Engineer: The target is a DUF1499 domain-containing protein from an unclassified Bacteroidota, possibly just one domain of it. The binder is a helical minibinder of 92 residues.

Target sequence: MKHFTKHETVNNDSCTSLYSGVSKDELDKEVDKLFKYRGYKLKEGTPGNATYEKGSKTMRILFGAFAKHFVFKIKSYSNEPDTVKVTVVKGTSGIAGGLVGMKQVKNELTRISNVLETI

Starting binder: DEAERLIRIAEKMVESGDPNALKEFKEGDKLLEEAIEEGLDEEVDFASDVAYSLFEKAEGSDEEAAIAIIAGAAELVKKLVEYLLKKLKKKQ

Computed backbone of the complex, before any changes:
Amino acid sequence: MKHFTKHETVNNDSCTSLYSGVSKDELDKEVDKLFKYRGYKLKEGTPGNATYEKGSKTMRILFGAFAKHFVFKIKSYSNEPDTVKVTVVKGTSGIAGGLVGMKQVKNELTRISNVLETI
Amino acid sequence: DEAERLIRIAEKMVESGDPNALKEFKEGDKLLEEAIEEGLDEEVDFASDVAYSLFEKAEGSDEEAAIAIIAGAAELVKKLVEYLLKKLKKKQ
Repeated sequence: MKHFTKHETVNNDSCTSLYSGVSKDELDKEVDKLFKYRGYKLKEGTPGNATYEKGSKTMRILFGAFAKHFVFKIKSYSNEPDTVKVTVVKGTSGIAGGLVGMKQVKNELTRISNVLETI
Repeated sequence: DEAERLIRIAEKMVESGDPNALKEFKEGDKLLEEAIEEGLDEEVDFASDVAYSLFEKAEGSDEEAAIAIIAGAAELVKKLVEYLLKKLKKKQ
């Protein structure tokens, strides 16, 4: 059963998604699976209050922009029973990678917002 | 620890007489920037995704295999540069 209802906000820095018919604990597990499926590793925290990282800063420094590097912070909360908000925020602006880096991070946030619709 | 491993791999690529591999990555970066400025975002994403899988595979490999994989990624980047150059010329 699909739980996604709508995006509350989507901008260059963050995305907030609303879900219904699911507990916070269950949704946190699904979001964690989604990020790991996309090649992210849990860098800090726990599902529902976590920082995820794809690639590495060192690899990008050594091998350039073809070695993508992304960091996103995820927080979920529930104000009402079986309703959950999930906020994804850029963990880096990508400015260290110049125009390419910033564009890559913006595009990845957009892709993440779209994939979050499948939960 | 993973950073130290990656630095050691890059050092061995230079020592093995393949200093041009790291240069290929740097030259590729300049072309990615140009492609972004010309609005070829999807082409840049495609090229980046194709190359990224080799970097990810190298992280899971022993040092000799990782050196070979990253050298192969440099060769792949050369081809992706050619692909992007063709797209840039058609846009002009």

What is the site like?

Analyst: One stretch of the target presents M59, L62, F63 and a loop carrying F66 and K68. Another runs from G97 through L99 and V100 to K103. Every structure and outcome here is computed, and none is measured.

Engineer: The replacements are all in the binder, and the residues they touch are the target's. First come Y52N and L55 in place of F55, written F55L, both in helix 3. Y52 lies against K54, A67 and K68 and hydrogen-bonds to the G55 backbone; F55 covers M59, F63, F66 and A67. Does the pair favor or disfavor binding?

Analyst: It is predicted to favor binding, and becomes the current lead. N52 hydrogen-bonds to the K68 backbone and pairs backbone to backbone with F66, while L55 keeps F63, F66 and A67. Smaller side chains may let the target loop settle closer, though neither replacement can take sole credit.

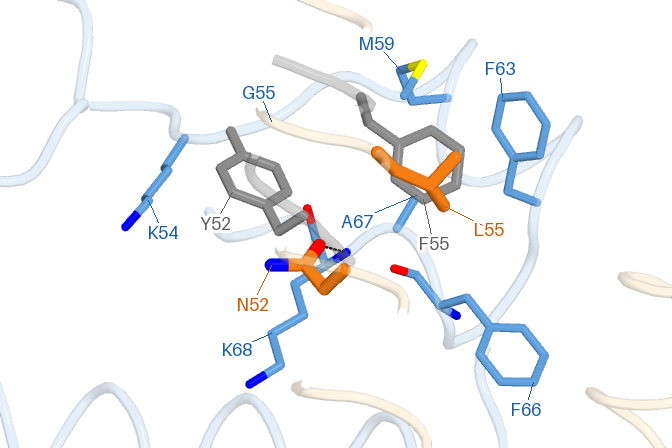
Y52N and F55L beside target F63, F66 and K68, with old side chains gray, new ones orange and target residues blue. Here and below, any dashes link polar atoms that lie close in one sampled model; the description keeps to bonds found in a majority of the models.

Engineer: Next are E33D and I36K in helix 2. E33 hydrogen-bonds to the backbone of L99 and V100; I36 rests on L99, V100 and K103. Does this variant hold on as well as the current lead?

Analyst: No, it is predicted to hold far less well. D33 only grazes G97 and V100, and K36 brings positive charge close to target K103. Shorter reach and repulsion could both contribute.

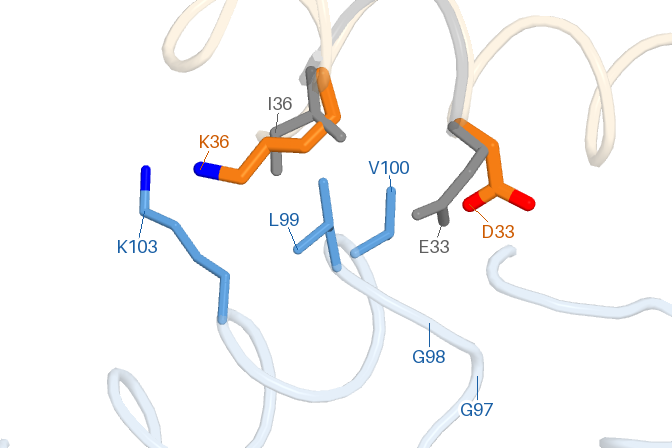
E33D and I36K near target G97 to V100 and K103.

Engineer: Consider A10W in helix 1 with G28S in helix 2. A10 sits against L62, and G28 skims F66. Is affinity enhanced?

Analyst: No, predicted affinity is greatly diminished. S28 meets F66, but W10 finds no stable contact, and binder F25 loses target F66. Tryptophan may be too bulky for the space alanine filled.

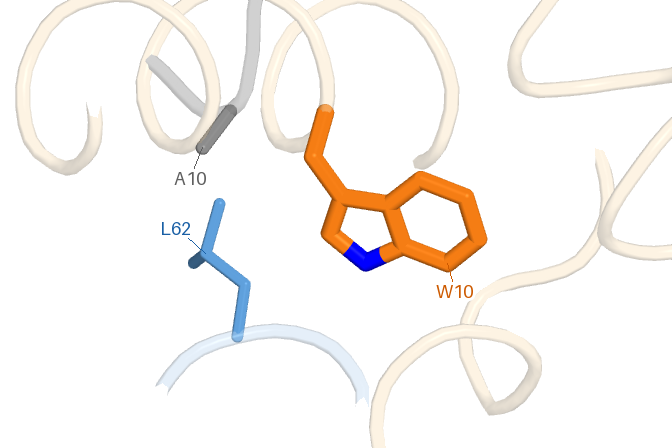
A10W beside target L62.

Engineer: Now L55V, with I70H in helix 4. L55 touches F63, F66 and A67, and I70 touches F63. Would this variant outcompete the current lead?

Analyst: No, it is expected to lose heavily, and no reliable bound arrangement emerges. Shortening one greasy side chain and making another polar could leave target F63 poorly covered.

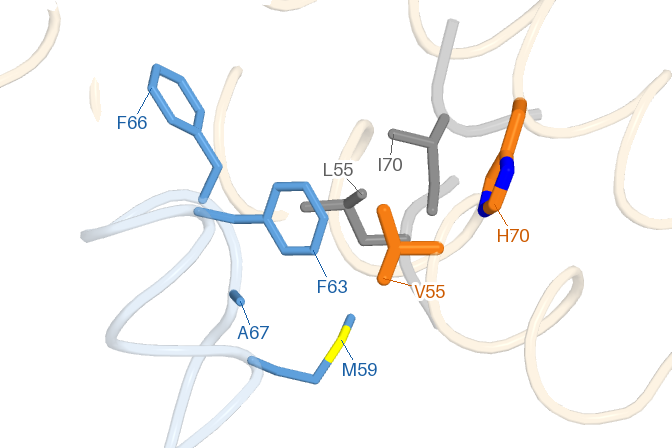
L55V and I70H laid onto the earlier design's pose, near target F63 and F66.

Engineer: Take I36D and D45Y. I36 contacts L99, V100 and K103, and D45 in helix 3 forms a salt bridge with K103. Does the variant retain, exceed or fall short of the current lead's binding?

Analyst: It falls short in the prediction. D36 takes over the salt bridge but lacks the L99 contact, and Y45 simply leans on K103. Relocating the charge pair apparently fails to repay what is lost.

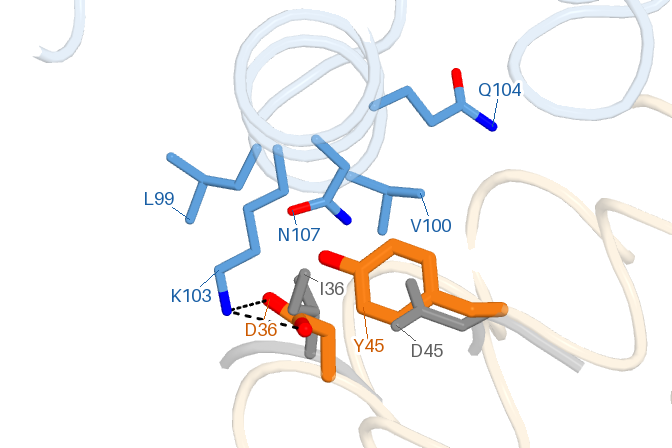
I36D and D45Y around target L99, V100 and K103.

Engineer: How do D29N and I36V affect binding? D29 in helix 2 touches G64 and hydrogen-bonds to the A65 backbone, and I36 has the same partners as before.

Analyst: They are predicted neither to favor nor to disfavor it, so the current lead stays. N29 keeps its bond and adds one to the F63 backbone; V36 keeps L99 and V100. Both conservative changes seem tolerated.

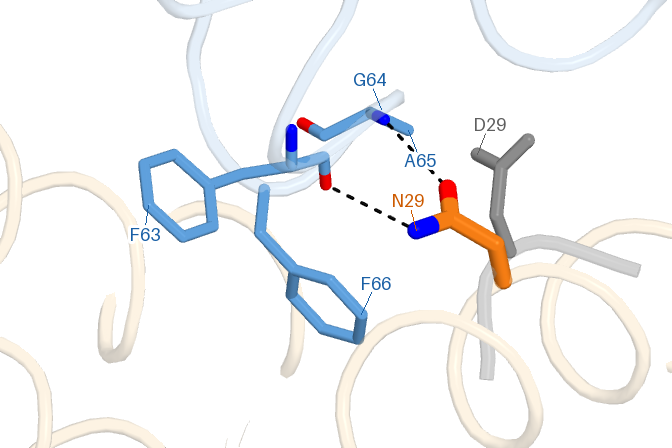
D29N beside target F63 to F66.

Engineer: Then E33I and D41Q. E33 bonds to the L99 and V100 backbone, and D41 in helix 3 rests against K103. Does the variant hold on as well?

Analyst: No, its modelled hold is much weaker. Q41 still meets K103, but I33 hardly reaches V100, and binder D45 loses its salt bridge. An isoleucine side chain cannot hydrogen-bond, which probably matters opposite exposed backbone.

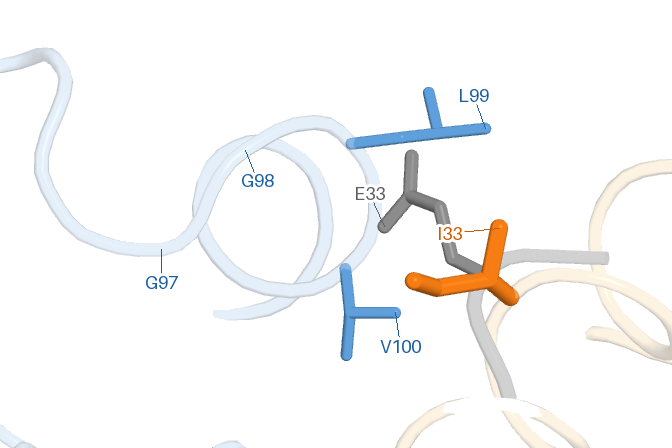
E33I facing target G97 to V100.

Engineer: Do F25W and L55Q enhance affinity? F25 in helix 2 and L55 both lie against F63 and F66.

Analyst: No, computed affinity drops sharply, with no trustworthy placement on the target. Extra bulk at one position or a polar amide at the other could disrupt the packing around those rings.

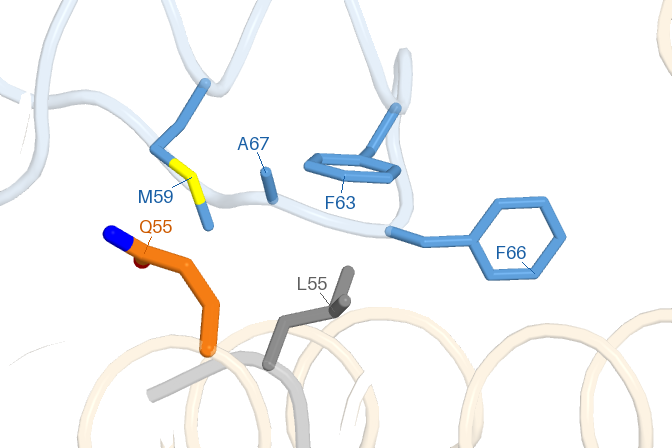
L55Q laid onto the earlier design's pose, near target M59, F63 and F66.

Engineer: Next, E33Q and A47I. E33 touches G98 and bonds to the L99 and V100 backbone; A47 in helix 3 only brushes F66. Would this outcompete the current lead?

Analyst: Yes, the prediction suggests it would, and it becomes the current lead. Q33 keeps both backbone partners and adds G97, while I47 still only brushes F66. Glutamine has glutamate's reach but can donate hydrogen bonds as well as accept them, a plausible explanation even though both changes arrive together.

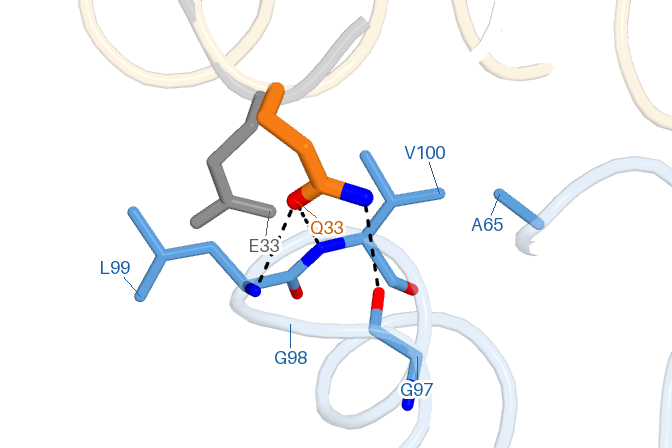
E33Q beside target A65 and G97 to V100.

Engineer: In helix 3, V44 rests on V100 and A51 on F66. With V44L and A51P, is binding retained, exceeded or reduced?

Analyst: It is predicted to fall far short, and the complex has no dependable geometry. Proline lacks the backbone NH a helix needs, so it may distort this face; the larger leucine could also crowd V100.

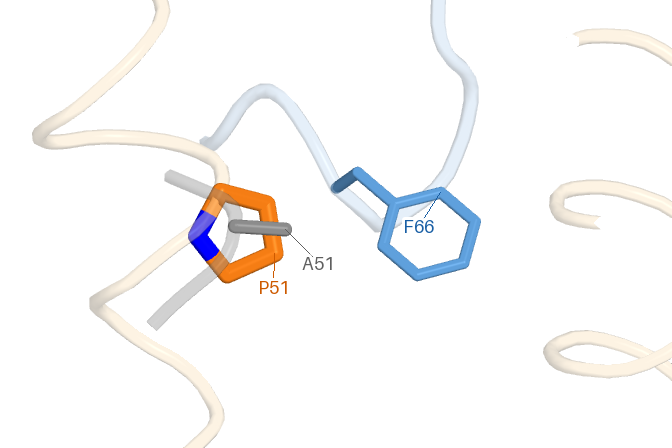
A51P laid onto the earlier design's pose, beside target F66.

Engineer: What about I36A with N52Y? I36 now touches V100 and K103, and N52 bonds to the backbone of F66 and K68.

Analyst: The pair is predicted to disfavor binding strongly. A36 touches L99 and makes a backbone hydrogen bond with K103. Y52 lies on K54, A67 and K68 without the loop hydrogen bonds, whose loss is a likely cost.

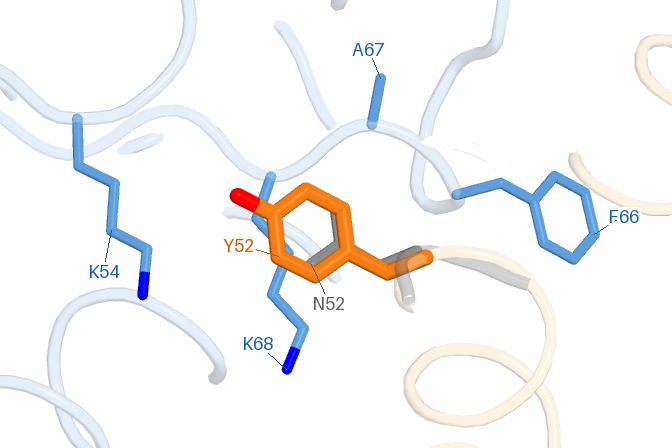
N52Y among target K54 and F66 to K68.

Engineer: Now Q33M and E56I. Q33 bonds to the backbone of G97, L99 and V100, while E56 in helix 3 grazes K54. Is the hold as good?

Analyst: No, it is expected to be far poorer. M33 merely rests on V100, and I56 has no lasting partner. Methionine offers length without the amide, suggesting that reach alone is insufficient.

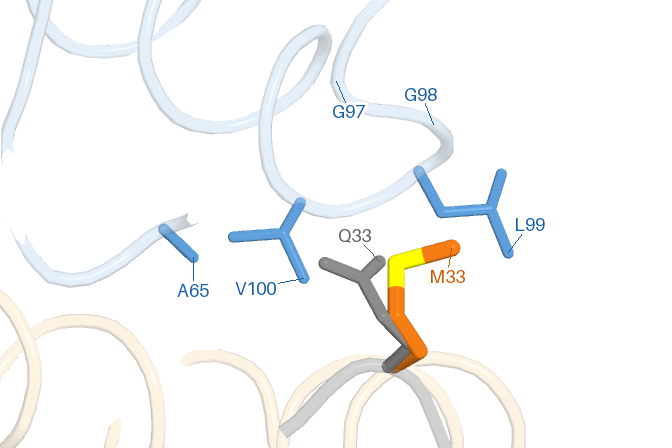
Q33M near target A65 and G97 to V100.

Engineer: Does L55F with E56Q enhance affinity? L55 covers M59, F63, F66 and A67, and E56 is at the edge of K54.

Analyst: No, predicted affinity is much diminished. Yet F55 touches the same residues and Q56 still grazes K54, so the contacts do not explain the drop.

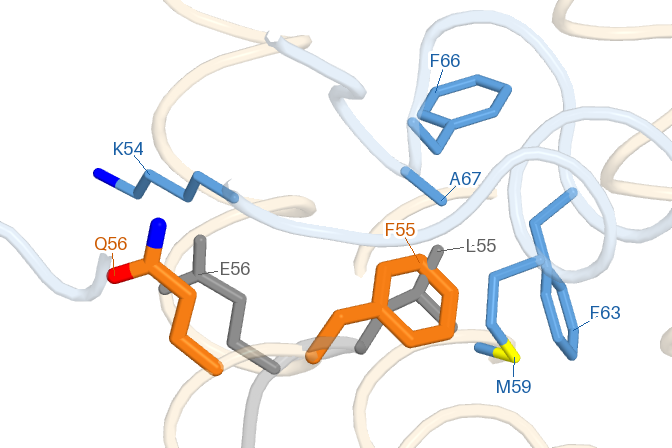
L55F and E56Q near target K54, M59, F63 and F66.

Engineer: Take Q33F and D45Q, where Q33 bonds to the backbone around L99 and D45 pairs with K103. Would the variant outcompete the current lead?

Analyst: No, it would be expected to lose by a wide margin. F33 scarcely meets L99 and V100, and Q45 trades the salt bridge for a hydrogen bond to N107. A nonpolar group at binder position 33 again looks unsuitable.

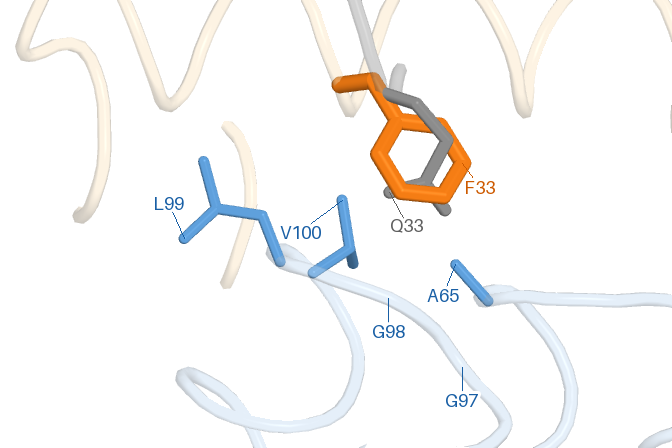
Q33F facing target A65 and G97 to V100.

Engineer: Next are D29W and E56Y. D29 bonds to the A65 backbone, and E56 skims K54. Does binding exceed, match or fall short of the current lead's?

Analyst: It falls far short in the model, which gives no credible docking. A large ring may not fit against the loop where aspartate and asparagine both do, though Y56 could share the blame.

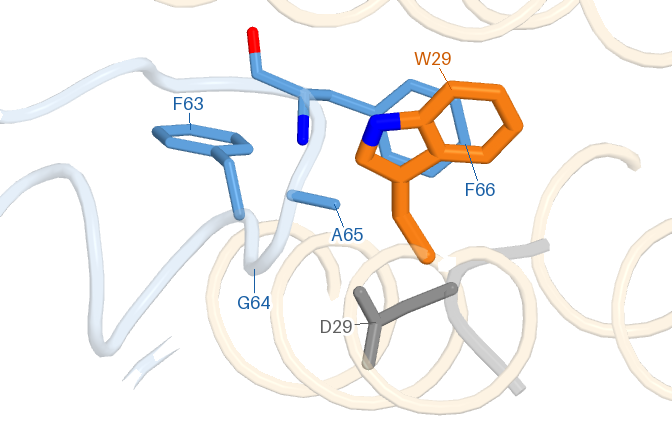
D29W laid onto the earlier design's pose, beside target F63 to F66.

Engineer: Consider A3D, L6F, I36A and S48T together. In helix 1, A3 touches T58, and L6 touches T58 and M59. I36 meets V100 and K103, while S48 in helix 3 lightly contacts A65, F66, K68 and Q104. Do they favor binding?

Analyst: They are predicted to favor it, giving a new current lead. D3 hydrogen-bonds to T58, F6 rests on M59, T48 meets A65, and A36 again has L99 and its backbone bond with K103. Binder I47 now settles on F66, although D45 loses its salt bridge. The gain cannot be apportioned, but the presence of A36 makes N52Y the likelier cause of the earlier I36A and N52Y loss.

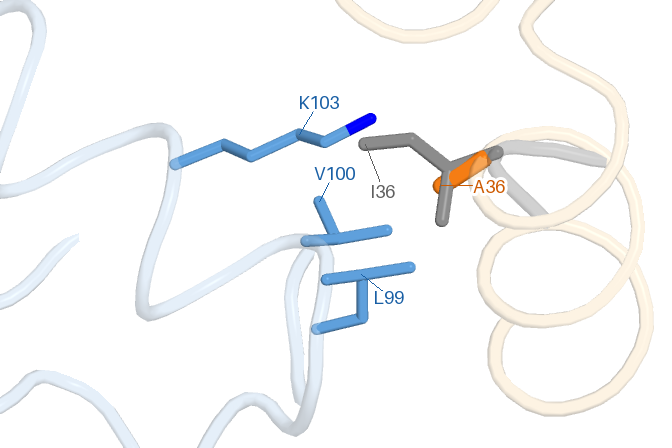
I36A beside target L99, V100 and K103.

Engineer: In helix 2, N20 has no consistent partner and L22 touches F63. Does the N20K and L22F variant hold on as well?

Analyst: Yes, about as well by prediction, so the current lead stays. K20 remains out of steady contact, and F22 keeps F63. Either hydrophobic side chain seems adequate there.

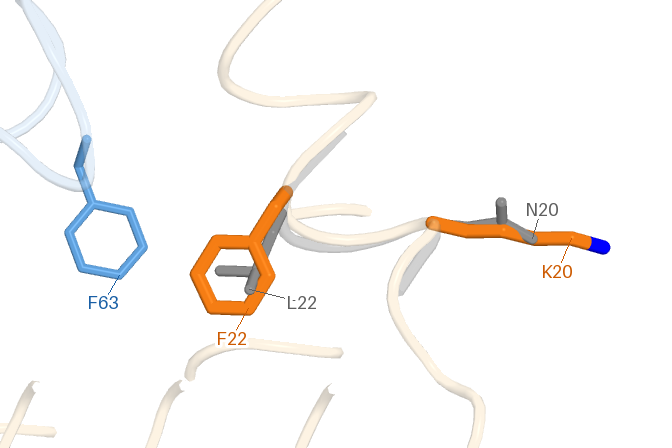
L22F and N20K, with target F63.

Engineer: Do Q33D and E59A enhance affinity? Q33 bonds to the G97, L99 and V100 backbone, and E59 in helix 3 brushes S56 and M59.

Analyst: No, predicted affinity is diminished. D33 bonds to L99 and V100 but misses G97, A59 has no regular contact, and binder A36 loses L99 and K103. Aspartate is shorter and lacks the amide donor, which may account for the missing bond.

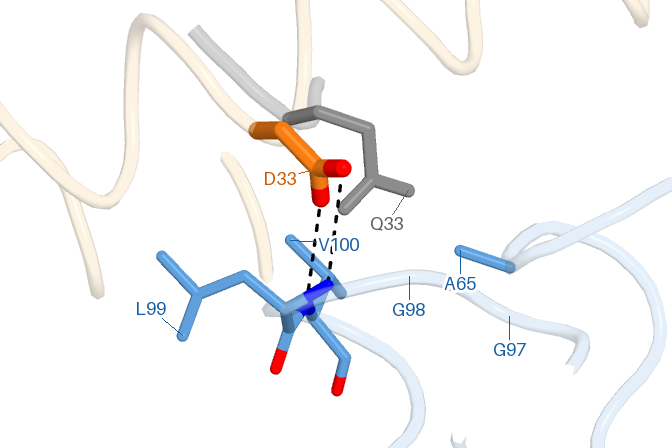
Q33D near target A65 and G97 to V100.

Engineer: Which design is best overall?

Analyst: The one carrying A3D, L6F, E33Q, I36A, A47I, S48T, Y52N and F55L. It is predicted to bind far better than the start, with a confidently modelled interface.

Final binder: DEDERFIRIAEKMVESGDPNALKEFKEGDKLLQEAAEEGLDEEVDFITDVANSLLEKAEGSDEEAAIAIIAGAAELVKKLVEYLLKKLKKKQ

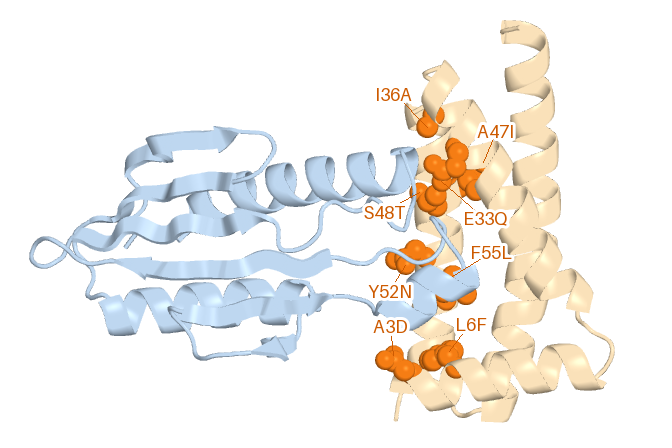
The final complex, with the target pale blue, the binder pale orange and side chains that differ from the start as orange spheres.

Engineer: What does this target want from a binder?

Analyst: The predictions favor hydrophobic cover for target F63 and F66, centered on binder F25 and L55 and supported by L22, L32, I47, A51, I70 and V77. They also favor polar partners for exposed target backbone: glutamine at binder position 33 for G97, L99 and V100, asparagine at 52 for the F66 to K68 loop, and aspartate or asparagine at 29 for A65. At the edges, binder D3 and F6 meet target T58 and M59, while binder E2, D41 and D49 pair with target lysines.

With the caution that replacements came in groups, the predictions argue against nonpolar residues or aspartate at binder position 33, large rings at 10, 29 or 52, and departures from leucine at 55. They also discourage proline within helix 3 and positive charge beside target K103.